# Tuning a nanobody against an IrrE N-terminal-like domain

The starting design is a 120-residue nanobody that rests all three CDR loops on its target, an IrrE N-terminal-like domain-containing protein from Erysipelotrichaceae.

Starting nanobody: QVQLQESGGGSVQAGGSLRLSCVASGSNAVLIQDDWYRQAPGKQRELVAGINIIGKITYGDFVKGRFTISRDNAKNTVYLQMDSLKPEDTAVYYCAAREVKSPGRLKEYWGHGTQVTVSS

Target: MGFEDFCRQNNICVTRCCLPKTTKGLCYLLEDTYYVLLNWNYSIEVNKQSLKHELIHILKNHFNTDISSEDDCEKEVDMIMPYADQYLQDYGINME

Folding the sequences together gives this model.
Amino acid sequence: MGFEDFCRQNNICVTRCCLPKTTKGLCYLLEDTYYVLLNWNYSIEVNKQSLKHELIHILKNHFNTDISSEDDCEKEVDMIMPYADQYLQDYGINME
Amino acid sequence: QVQLQESGGGSVQAGGSLRLSCVASGSNAVLIQDDWYRQAPGKQRELVAGINIIGKITYGDFVKGRFTISRDNAKNTVYLQMDSLKPEDTAVYYCAAREVKSPGRLKEYWGHGTQVTVSS
């Protein structure tokens, strides 16, 4: 499954936009749509890393605060990031 | 902490226009949603208009094309242009904003409100 098909099937909207210099990217869930915002002031390579980071939050269901804390969620993503490409590929997501 | 301050309220005759402003200050927070709400005496607070960080706009059903929301990111200001005002638009108008603290965790901020009075 291609990246765009994955996003369509999962109600994920990825957009590059102007964000504060200290924010490389962010993600939020609103009205059943996941919004992934990438700071256009950063390189494509940084944007790709930010995108992988936010996608892992989505795949791990980190938007249900009844299940996990903010700190636990970030620790989990940090553990996965060194292997993010393989992790995403296992879900059928090809970022290349 | 983010602080929101409304301005531009006041009294106007039916058919007139007003422009409300909401200035955000006090933090480098990323605000992903900005809304205007209103509340008339004895009524529940209701959404007037909202705009998100990527520009998607929503209006309450009662607006019917009379109001326009916009945002000036350079000034950290959200506007509500109110045209063709009716006496039933009389209310306290509040701005609200949402900040993403982390995935799944949003923080809301509210202004103190500005009175809009529309006379016949």

In CDR1, V30 lies against target P20 and L26, and I32 against target Y28. I54 in CDR2 meets target T15. In CDR3, V100 also touches target Y28, while S102, P103 and R105 reach the region around target H57, F63 and E70.

All structures and binding changes here are computed predictions, not laboratory observations. Numbering is sequential along each chain, not by an antibody scheme, and residues are the nanobody's unless marked as the target's. Each step mutates the baseline, the best design so far.

## Step 1

What comes of R to S at position 98, S to T at 102 and G to S at 104?

The set is predicted to be very damaging. In CDR3, S102 lies against target E70, while R98 and G104 only graze the surface. The variant has no reliable pose, so the cause is unclear.

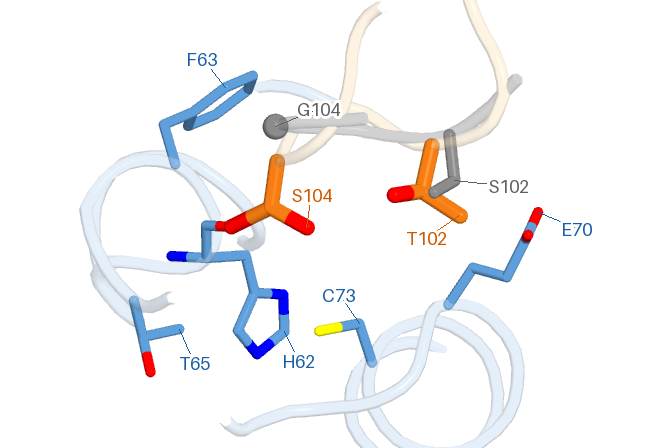
G to S at 104 and S to T at 102 near target F63 and E70, with old side chains gray, new ones orange and target residues blue. The close-ups each come from a single predicted structure, whose polar contacts are dashed; the text counts only contacts that most of the models share.

## Step 2

How do I to T at position 54 and S to K at 102 fare?

They are predicted to be tolerated, with no real change, and are not kept. The smaller threonine nearly loses target T15, while lysine keeps the contact with target E70 without forming a salt bridge.

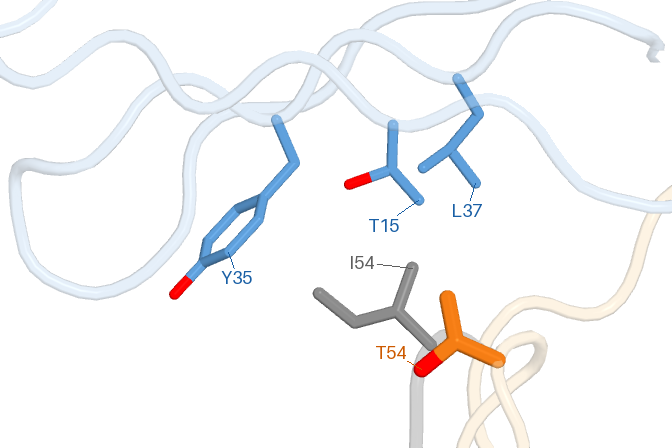
I to T at 54 beside target T15, Y35 and L37.

## Step 3

What about I to R at position 54, P to I at 103, G to D at 104 and R to N at 105?

This is a far poorer predicted binder, with no dependable placement. Trading away a CDR3 arginine while adding aspartate may be unfavorable near acidic target E70.

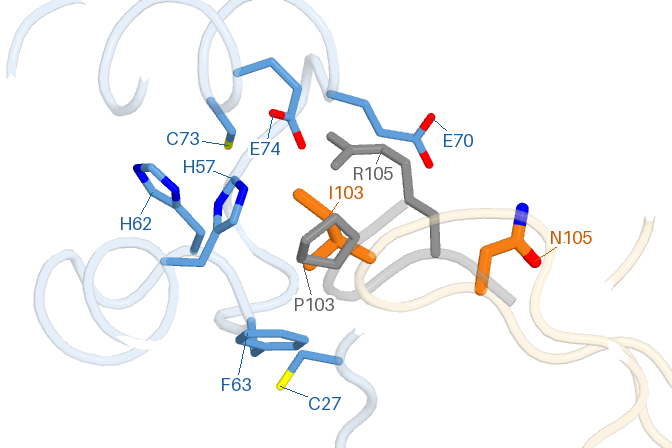
P to I at 103 and R to N at 105 near target H57, F63 and E70.

## Step 4

What follows from V to W at position 30, I to Y at 32, S to R at 102 and R to Y at 105?

Together they are predicted to be highly damaging, and the pose becomes uncertain. All four positions already touch the target, so the added bulk may not fit.

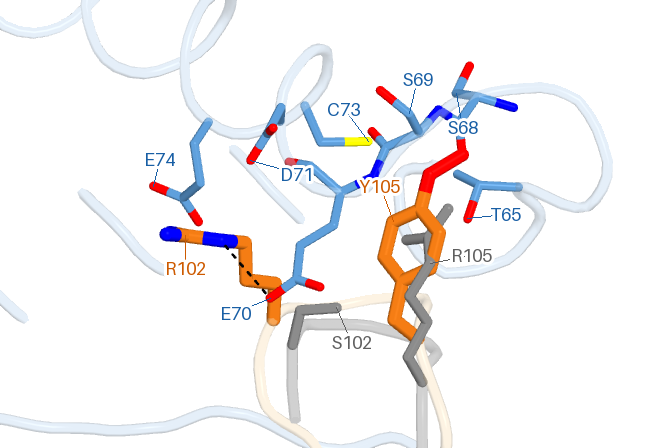
R to Y at 105 and S to R at 102 near target T65, S69 and E70.

## Step 5

Do I to L at position 32, I to L at 53 and R to N at 98 matter?

They make a much poorer predicted binder, without a settled pose. Leucine branches differently from isoleucine, which might disturb the fit of position 32 on target Y28, though no mutation is isolated.

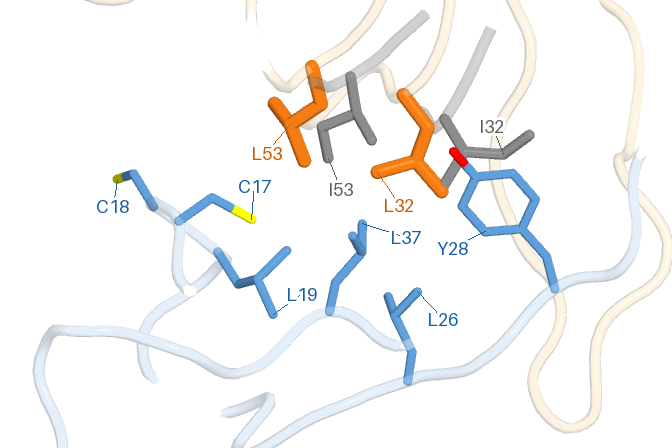
I to L at 53 and at 32 near target L19, Y28 and L37.

## Step 6

What happens with V to A at position 30, I to V at 54, K to R at 56 and S to E at 102?

The predicted damage is large, and no clear pose emerges. Shorter side chains may lose their hold on target P20, L26 and T15, and glutamate could repel target E70.

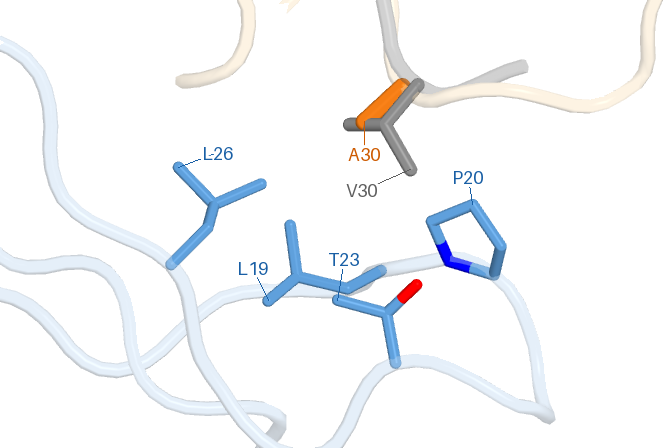
V to A at 30 beside target P20 and L26.

## Step 7

How does the design take V to I at position 30, I to L at 54, R to I at 98 and K to P at 101?

It becomes a poorer predicted binder and cannot be placed reliably. K101 only brushes target E70, but proline removes its charge and restricts the backbone, perhaps reshaping CDR3.

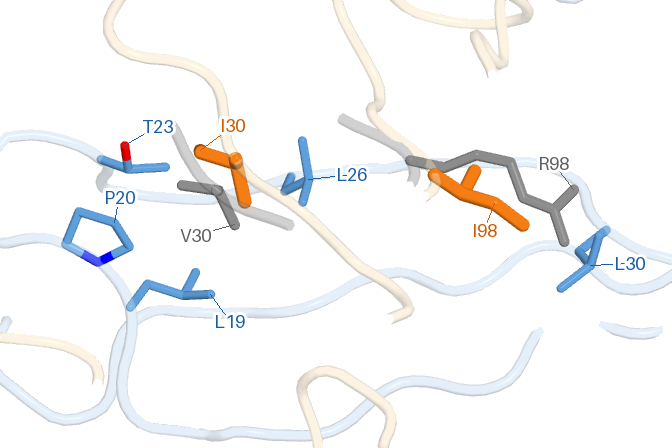
V to I at 30 and R to I at 98 near target P20, L26 and L30.

## Step 8

What do I to K at position 32, R to V at 98 and S to Y at 102 do?

They are predicted to be severely damaging. No trustworthy pose shows why, but charged lysine is probably a poor substitute for isoleucine against the ring of target Y28.

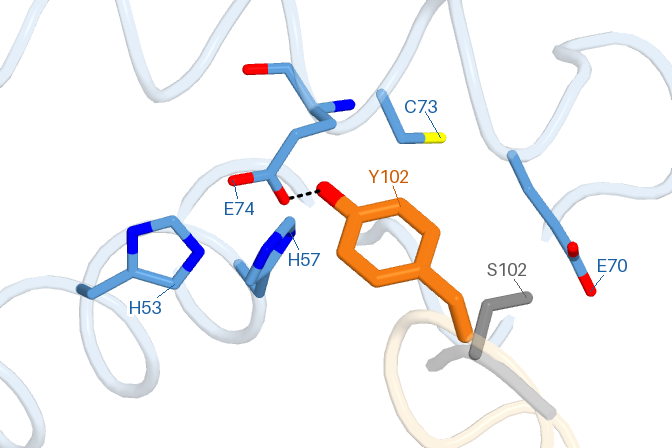
S to Y at 102 near target H57, E70 and E74.

## Step 9

Where do I to M at position 32, K to R at 56 and S to Q at 102 lead?

A far poorer predicted binder results, its pose unresolved. K56 has no lasting contact, so suspicion falls on the longer, flexible replacements facing target Y28 and E70.

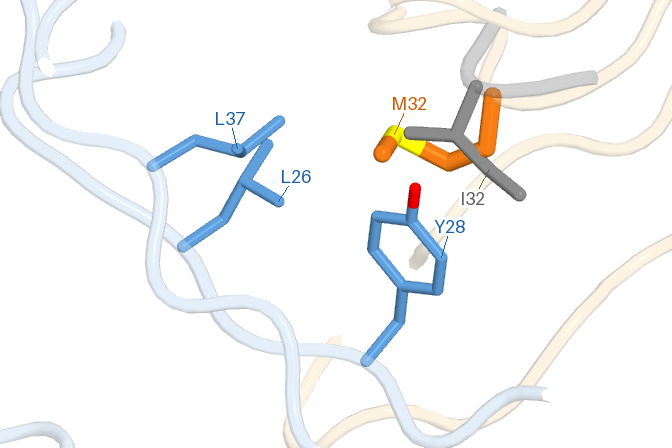
I to M at 32 beside target L26, Y28 and L37.

## Step 10

What is the effect of V to I at position 30, I to F at 32 and S to F at 102?

The trio is predicted to be very damaging and leaves the placement in doubt. Phenylalanine could stack with target Y28, but rings may be too large at 32 or 102.

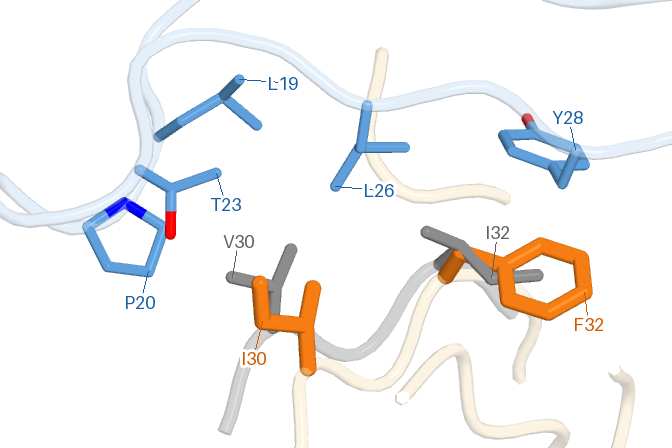
V to I at 30 and I to F at 32 near target P20, L26 and Y28.

## Step 11

How about I to F at position 32, Q to Y at 33 and P to D at 103?

The variant is a much poorer predicted binder and lacks a convincing pose. P103 nestles against target H57 and F63, and aspartate would plausibly sacrifice both that packing and the loop's rigidity.

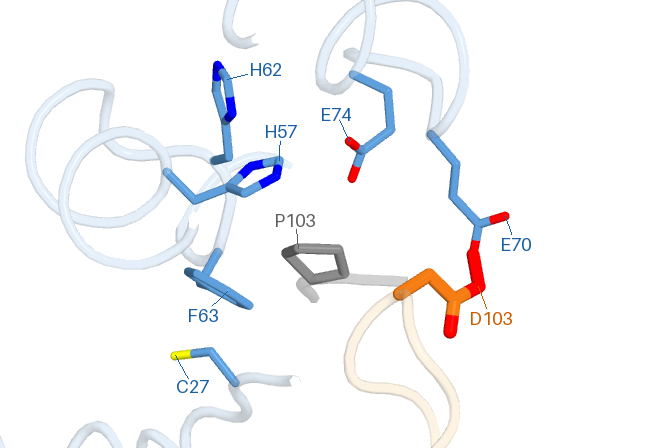
P to D at 103 near target H57, F63 and E70.

## Step 12

What comes of N to L at position 28 and I to L at 54?

The pair is predicted to be advantageous and joins the baseline. Position 28 has no lasting contact before or after, while 54 shifts its packing from target T15 to C17. Leucine's shape may suit this strand better, although either mutation could be responsible.

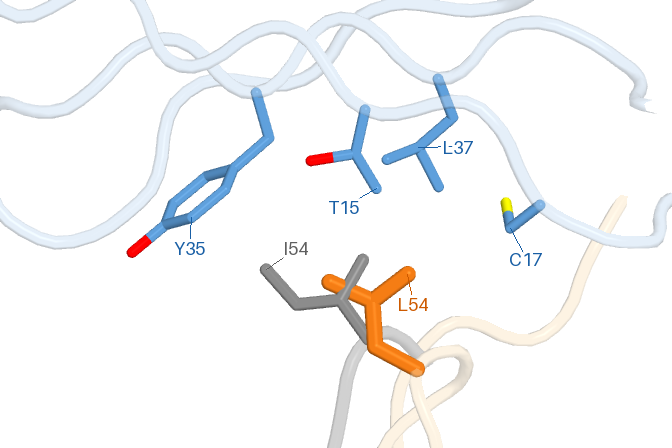
I to L at 54 beside target T15, C17 and L37.

## Step 13

How do V to I at position 30, I to K at 32 and R to N at 105 fare?

They are predicted to be highly damaging, with no secure pose. In the baseline, R105 lies along target T65, S69 and E70 and hydrogen-bonds to the backbone of target S68. Asparagine is probably too short for this, and lysine again may not suit target Y28.

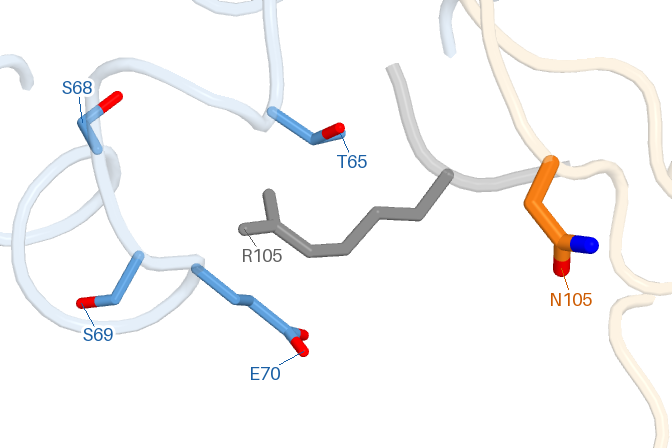
R to N at 105, overlaid on the earlier pose, near target T65, S68, S69 and E70.

## Step 14

What happens with G to D at position 104 and L to F at 106?

They yield a far poorer predicted binder of uncertain placement. Both original residues only skim the target. Aspartate may be repelled by nearby target glutamates, or phenylalanine may crowd target Y28 and L29.

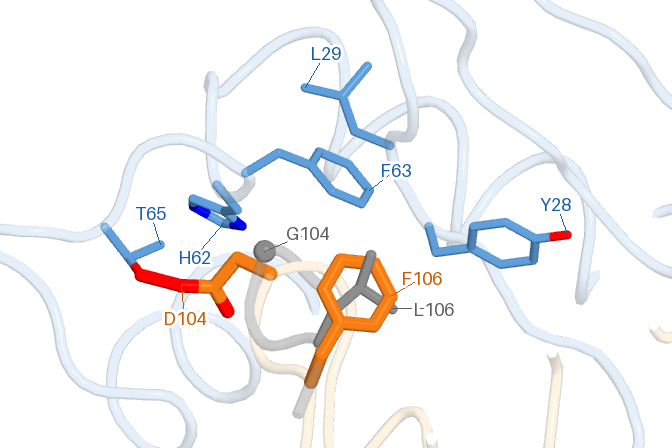
G to D at 104 and L to F at 106 near target Y28, L29, H62 and F63.

## Step 15

What follows from I to Y at position 32, I to V at 53, G to W at 104 and R to A at 105?

The predicted damage is severe, and no firm pose remains. Valine may loosen the contact I53 now makes with target L37, while alanine cannot supply the reach of R105.

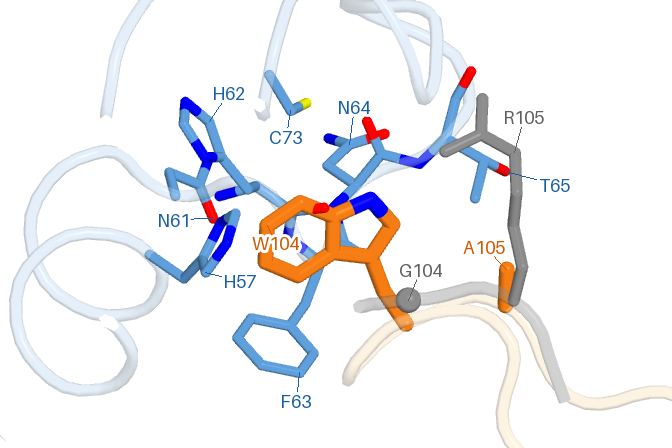
G to W at 104 and R to A at 105, overlaid on the earlier pose, near target H62, F63 and T65.

## Step 16

What do V to I at position 30, V to Y at 100 and G to R at 104 do?

They give a better predicted binder, which becomes the baseline. Where glycine hardly reached the target, R104 lies against target H57 and F63, hydrogen-bonds to target H57 and the backbone of target H62, and forms salt bridges with target E70 and E74. Its long stem and positive tip seem well matched to rings bordered by acids.

Y100 keeps target Y28 and adds target L26, while I30 exchanges target T23 for P20. Elsewhere, R98 and L106 settle against target L30 and R105 gains a salt bridge with target E70, but S102 and P103 lose their former packing. R104 changes most visibly, yet the gain belongs to the set.

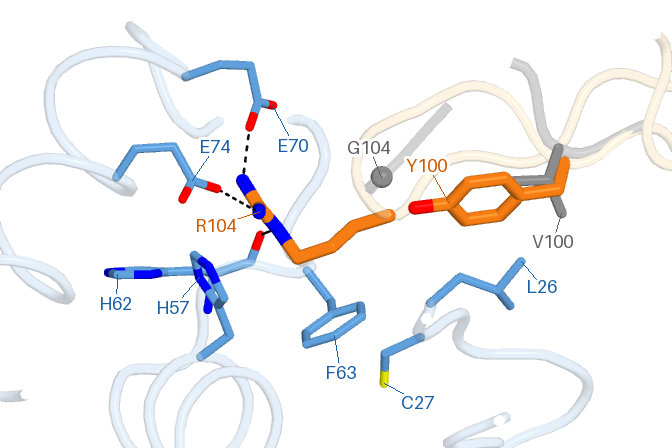
G to R at 104 and V to Y at 100 near target L26, H57, E70 and E74, with the old binder overlaid on the new pose.

## Step 17

What about I to K at position 30, L to F at 54, Y to S at 100 and R to Y at 105?

These are predicted to be very damaging, leaving no reliable pose. Lysine and serine probably weaken the nonpolar cover over target L26, and tyrosine cannot keep the salt bridge from 105 to target E70.

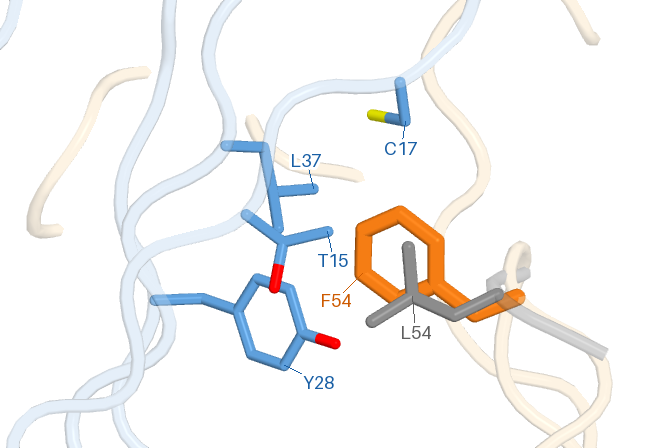
L to F at 54 beside target T15, C17 and L37.

## Step 18

Where do L to D at position 28, A to D at 29, R to I at 98 and E to Y at 99 lead?

The combination is predicted to be advantageous and is carried forward. Positions 28, 29 and 99 have no lasting contact either way, I98 touches target L30 more lightly than arginine did, and I30 loses target L26. The contacts do not explain this gain.

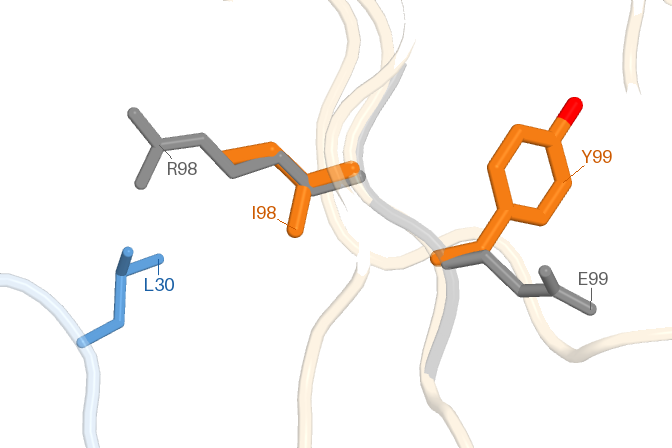
R to I at 98 and E to Y at 99 with target L30.

## The resulting design

The best design combines steps 12, 16 and 18. It is a far better predicted binder than the start, with a confidently modelled interface.

Final nanobody: QVQLQESGGGSVQAGGSLRLSCVASGSDDILIQDDWYRQAPGKQRELVAGINILGKITYGDFVKGRFTISRDNAKNTVYLQMDSLKPEDTAVYYCAAIYYKSPRRLKEYWGHGTQVTVSS

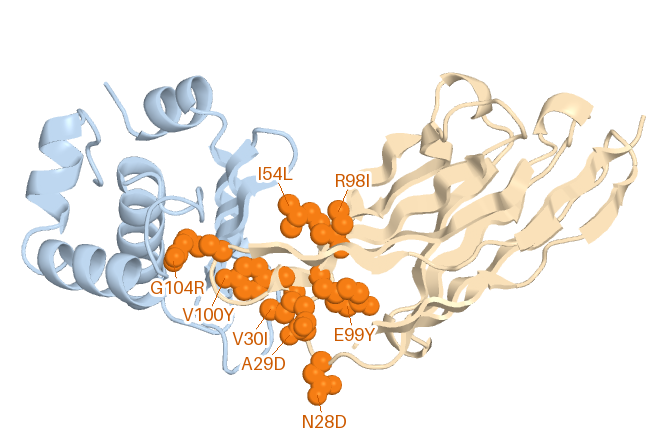
The final complex, with the target pale blue, the nanobody pale orange and side chains that differ from the start as orange spheres.

## What this target wants

The predictions favor nonpolar side chains over the target's strands and adjoining loop: I30 on target P20, I32 on target Y28, I53 on target L37, and L54 across target T15, C17 and L37. CDR3 extends this cover with aromatic Y100 on target L26 and Y28, and L106 on target Y28 and L30.

Around target H57, H62, F63, E70 and E74, they favor a long, positive hydrogen-bond donor, arginine at 104, with proline beside it at 103.

They argue against replacing I32, P103 or R105, although R105 is not among the final contacts, and against acids at 102 to 104. Every variant with such a mutation is a far poorer predicted binder, but each carries other mutations too. That caution matters: I30, L54 and I98 all appear in the unfavorable step 7, yet all belong to the design the predictions favor most.